User: How does a nanobody get a grip on a patch of helices and loops where oily side chains, which shun water, lie among polar and charged ones that are costly to bury? The target is the Transcriptional regulator Rv0078-like C-terminal domain-containing protein from Providencia, possibly just one domain of it.

Target sequence: MRDAKAVLGDFLAKSNLQCTEQIERLLHQLVQNGVIKSIDTHALAFLINGGLAEAAYWISQGDSQQRLKKSVDAIDMLLSGLLLTKD

Starting nanobody: EVQLVESGGGTVQPGGSLRLSCEVSGTLLSLPRYGWDRQAPGKQRELVATITSNGNTKYADSVKGRFAISRDKDKNTVYLEMNNLKPEDTAVYYCDVLYPNLSTLTLARSWGQGTQVTVSS

Reply: It has to match shape and chemistry together, and the starting design has no reliable pose. All structures and binding outcomes here come from a prediction model, with nothing measured experimentally. Numbering is sequential along each chain, not by an antibody scheme. Each variant is compared with the template, the best design so far.

User: What does L105N do in the binder's CDR3?

Reply: It is predicted to be damaging. The substitution trades a hydrocarbon for a polar amide, but neither version docks convincingly, so contacts cannot explain the loss.

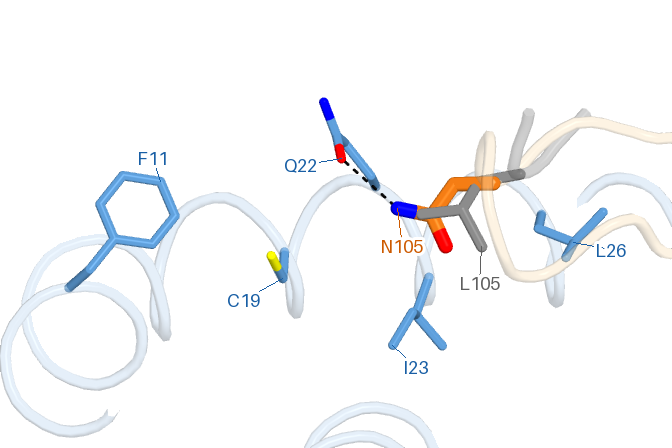
L105N near target F11, C19, Q22, I23 and L26, with the old side chain gray, the new one orange and target residues blue. Only one of the repeated predictions is pictured each time, with dashes for its possible hydrogen bonds; some don't hold up in repeat predictions, and the text doesn't count them.

User: And S53A with N54G, in CDR2?

Reply: The pair is predicted to be tolerated, with no real change. Two polar side chains are trimmed away and the pose remains uncertain, so the template stays.

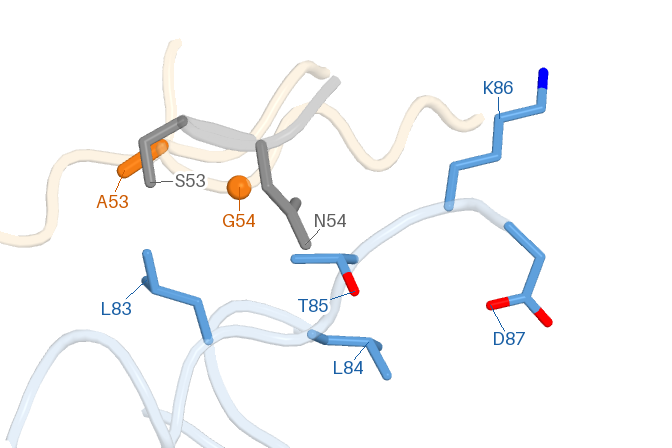
S53A and N54G near target L83, L84, T85, K86 and D87.

User: What about N56L, also in CDR2?

Reply: This variant is expected to be a stronger binder and becomes the template. A credible pose appears, with leucine against target L84 and K86. It probably suits them because both offer hydrocarbon, lysine through its long stem.

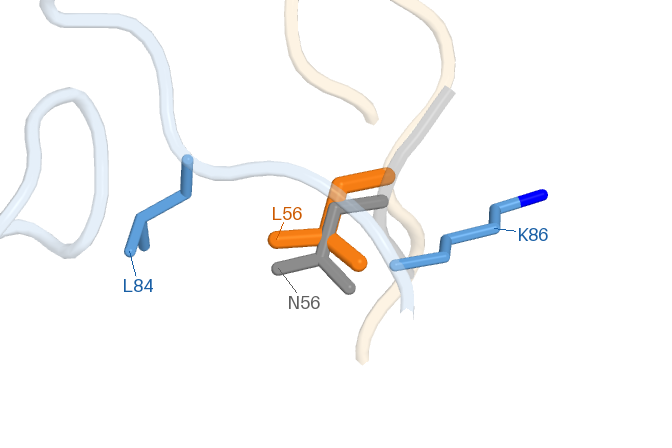
N56L with target L84 and K86.

User: How does N54G fare alone on this template?

Reply: The calculation disfavors it. N54 rests on target L83 and hydrogen-bonds to the backbone of L84, whereas glycine only grazes L83 through K86. The binder's L56 also loses K86, suggesting that asparagine steadies the loop in this template.

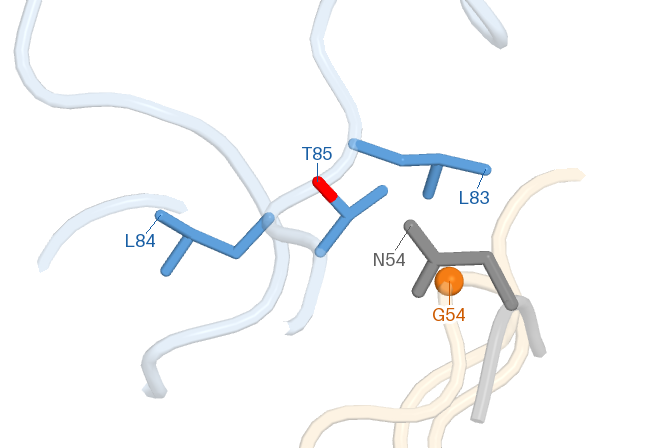
N54G with target L83, L84 and T85.

User: What happens with L56D?

Reply: A weaker binder is expected. Leucine's packing on target L84 and K86 gives way to an uncertain pose. Aspartate could in principle pair with the lysine, but nonpolar contact seems to matter more.

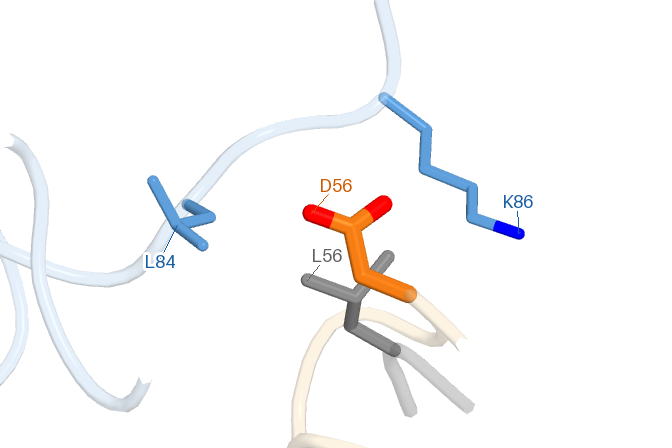
L56D with target L84 and K86.

User: And S30G, in CDR1?

Reply: It is predicted to be damaging. Serine hydrogen-bonds to target D76, and with glycine the docking becomes unreliable. Losing the hydroxyl, or loosening the backbone, may be responsible.

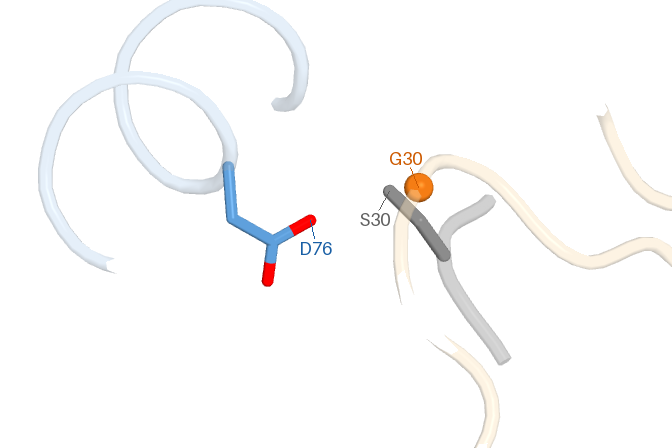
S30G with target D76.

User: What does T106D do in CDR3?

Reply: The calculation is indifferent, and the template stays. Threonine and aspartate both just brush target L26, so the new charge probably remains in water.

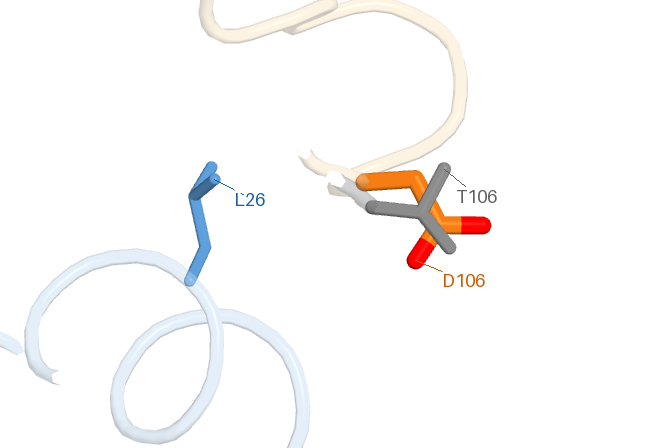
T106D with target L26.

User: How about G55S in CDR2 with L102V in CDR3?

Reply: Together they are disfavored by the calculation. G55 lightly touches target K86 and L102 lightly touches target L26, while neither replacement keeps a stable contact. The binder's P100 also comes off target L30. Either substitution could be responsible.

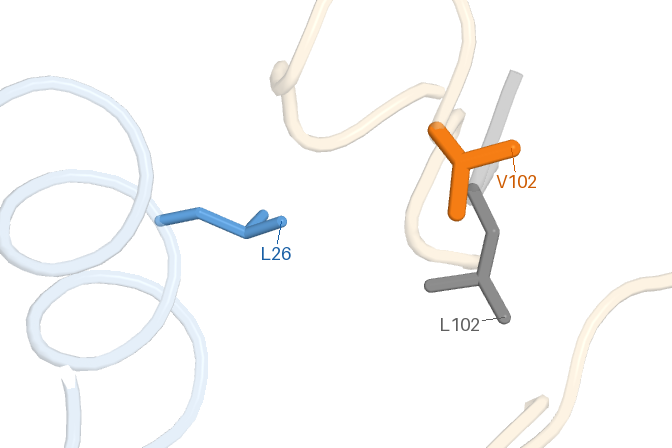
L102V with target L26.

User: What is the prediction for N54F?

Reply: It is predicted to be severely damaging. Asparagine's contact with target L83 and its bond to the L84 backbone go, along with any dependable pose. The ring cannot make that bond and may be too bulky.

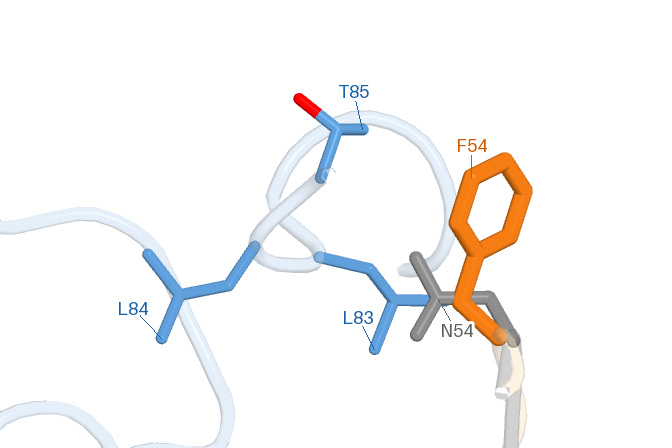
N54F laid onto the earlier design's pose, with target L83, L84 and T85.

User: And L31F, in CDR1?

Reply: This variant is expected to bind more weakly. Leucine nestles against target L79 and L83, but phenylalanine yields no trustworthy pose. Both are hydrophobic, so size or shape is the likely problem.

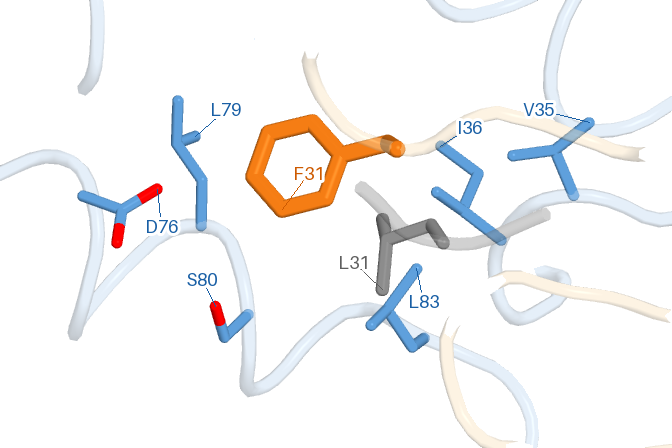
L31F with target V35, I36, D76, L79, S80 and L83.

User: What about S30R?

Reply: It is predicted to be tolerated, without improving on the template. A salt bridge to target D76 replaces serine's hydrogen bond. Given the glycine result, the position seems to need a partner for that carboxylate, charged or not.

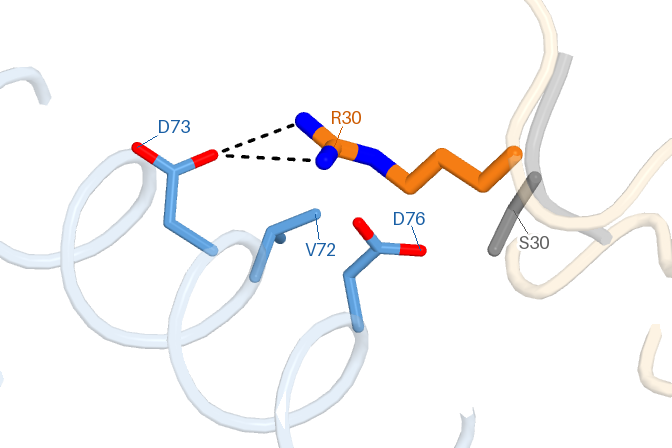
S30R with target V72, D73 and D76.

User: How does L56Q compare?

Reply: The calculation disfavors it. Leucine's contacts with target L84 and K86 give way to doubtful docking. Glutamine is uncharged, so polarity itself looks unwelcome here, as with asparagine and aspartate.

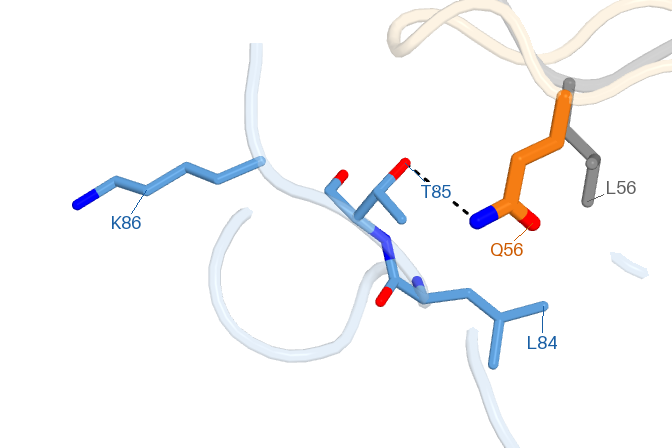
L56Q with target L84, T85 and K86.

User: And T52N, in CDR2?

Reply: A weaker binder is expected. Threonine only skims target G34, yet asparagine leaves the pose unresolved. So small a contact does not explain the loss.

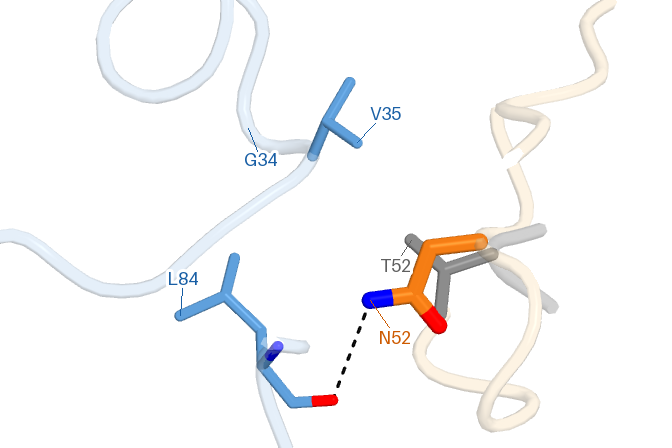
T52N with target G34, V35 and L84.

User: What does P32V do in CDR1?

Reply: It is predicted to be highly advantageous and is carried forward as the template. Proline makes no lasting contact and valine only grazes target V35, but the neighbors change. The binder's L29 now packs on target D76, its S30 backbone bonds to D76, and its L31 reaches target I36. Meanwhile, binder R33 stops packing on target V35, and P100 leaves target L30. Removing proline's ring plausibly lets CDR1 settle more closely.

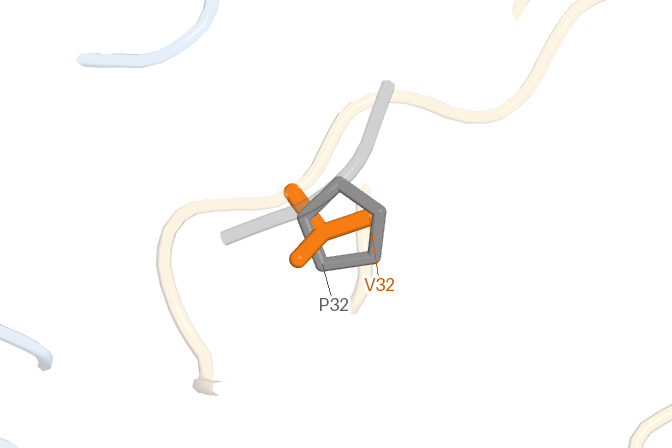
P32V, with no target residue close enough to be drawn.

User: What about V32W together with L105N?

Reply: This variant is expected to be a much weaker binder. Tryptophan loses valine's light touch on target V35. L105 packs against target C19, Q22 and I23, whereas asparagine keeps only Q22, adding a hydrogen bond to it. The pose moves, binder L29 loses D76, and binder L31 loses I36 and L83. L105N was also disfavored alone, but its share here is unknown.

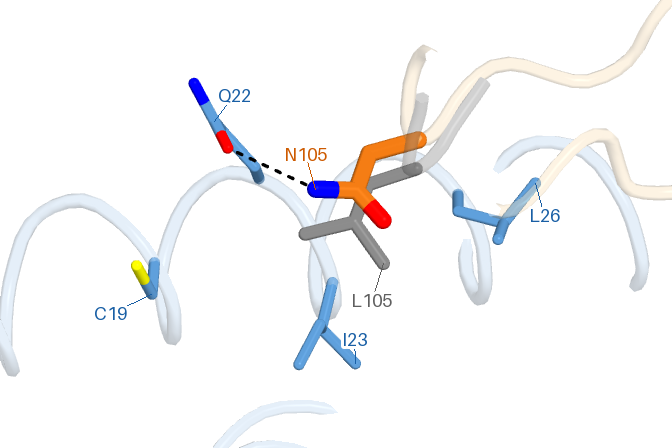
L105N with target C19, Q22, I23 and L26.

User: And L98F with L107I, both in CDR3?

Reply: The calculation strongly disfavors the pair. Phenylalanine keeps leucine's contact with target N33 and adds V35, while isoleucine touches the same target L26, Q29 and L30 as before. The pose shifts, perhaps to accommodate the new shapes, but the contacts neither explain the drop nor single out a substitution.

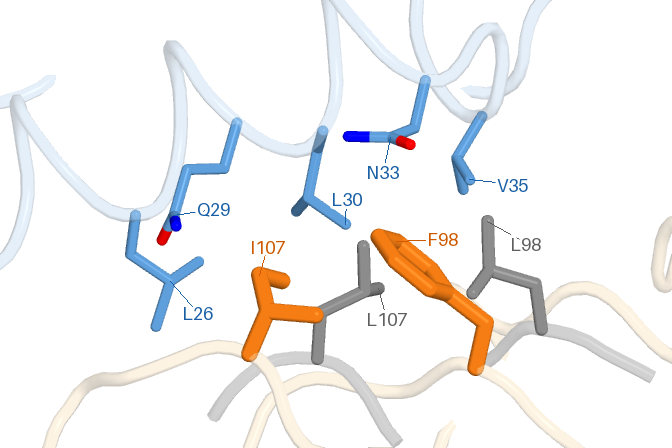
L98F and L107I with target L26, Q29, L30, N33 and V35.

User: How does N54G do when combined with T106S?

Reply: The combination is predicted to be advantageous and becomes the template. Glycine again gives up packing on target L83 and the bond to L84, merely skimming that loop, while serine brushes target L26 as threonine does. This time the binder's S53 packs on L83 and P100 regains target L30, though L107 loses L26. N54G alone was disfavored before P32V, so the difference could come from that background, from T106S or from both.

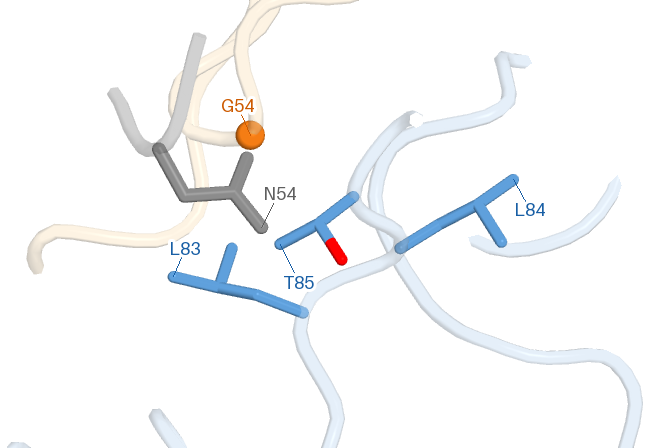
N54G with target L83, L84 and T85.

User: What happens with L56W?

Reply: It is expected to give a weaker binder. Tryptophan covers target L84, T85 and K86 as leucine does, and adds a hydrogen bond to the T85 backbone. Binder G54 gains a backbone bond with K86 and L107 regains target L26, but P100 loses target L30. The bulk may disturb the fit elsewhere, though the contacts leave the cause unclear.

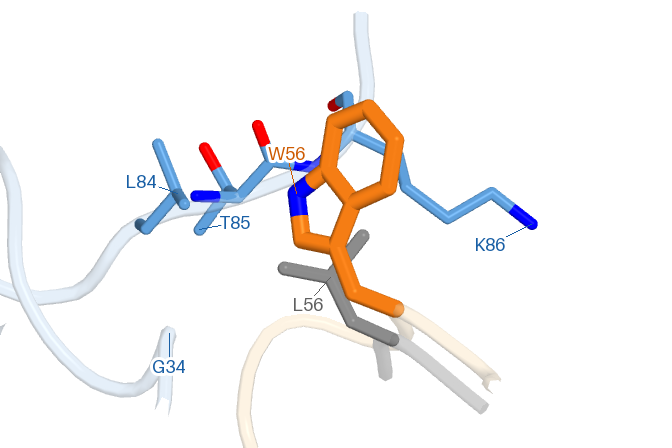
L56W with target G34, L84, T85 and K86.

User: And V32S in CDR1 with P100I in CDR3?

Reply: The pair is predicted to be damaging. Serine grazes target V35 like valine, and isoleucine sits on target L26 and L30 like proline. Binder L31 even gains V35, and L107 gains L26. The contacts offer no explanation, although either substitution could alter its loop's preferred shape.

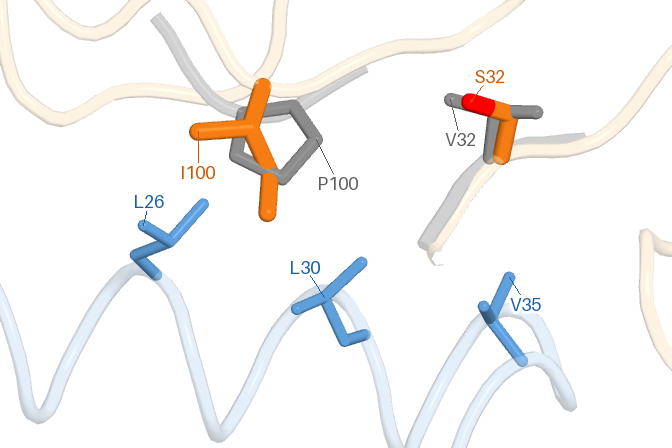
V32S and P100I with target L26, L30 and V35.

User: Which design comes out best overall?

Reply: The one carrying P32V, N54G, N56L and T106S. It is expected to be a far stronger binder than the start, with a moderately confident predicted interface.

Final sequence: EVQLVESGGGTVQPGGSLRLSCEVSGTLLSLVRYGWDRQAPGKQRELVATITSGGLTKYADSVKGRFAISRDKDKNTVYLEMNNLKPEDTAVYYCDVLYPNLSTLSLARSWGQGTQVTVSS

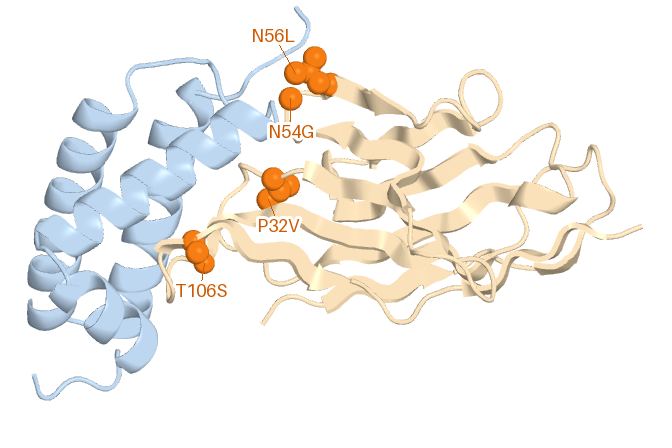
The whole final complex, with the target pale blue, the binder pale orange and side chains that differ from the start as orange spheres.

User: So what does this target want from a binder?

Reply: The predictions favor medium-sized aliphatic side chains across all three loops. In CDR1, binder L31 packs on target I36, L79 and L83. In CDR2, L56 covers target L84, T85 and K86, with S53 on L83. In CDR3, L105 meets target F11, C19, Q22 and I23, P100 meets L26 and L30, L107 meets Q29 and L30, and L98 meets N33.

Polar contacts supplement this packing. Target D76, which binder L29 lies against, is served about equally by serine or arginine at binder position 30, and binder R33 hydrogen-bonds to target N33. Valine is strongly favored over proline at binder position 32, probably through loop shape, while glycine at 54 is favored only in context.

The calculations argue against aromatic rings at binder positions 31, 54 and 56, polar replacements for L56 and L105, glycine at 30 and asparagine at 52. Extra contacts or hydrogen bonds do not by themselves make a better predicted binder.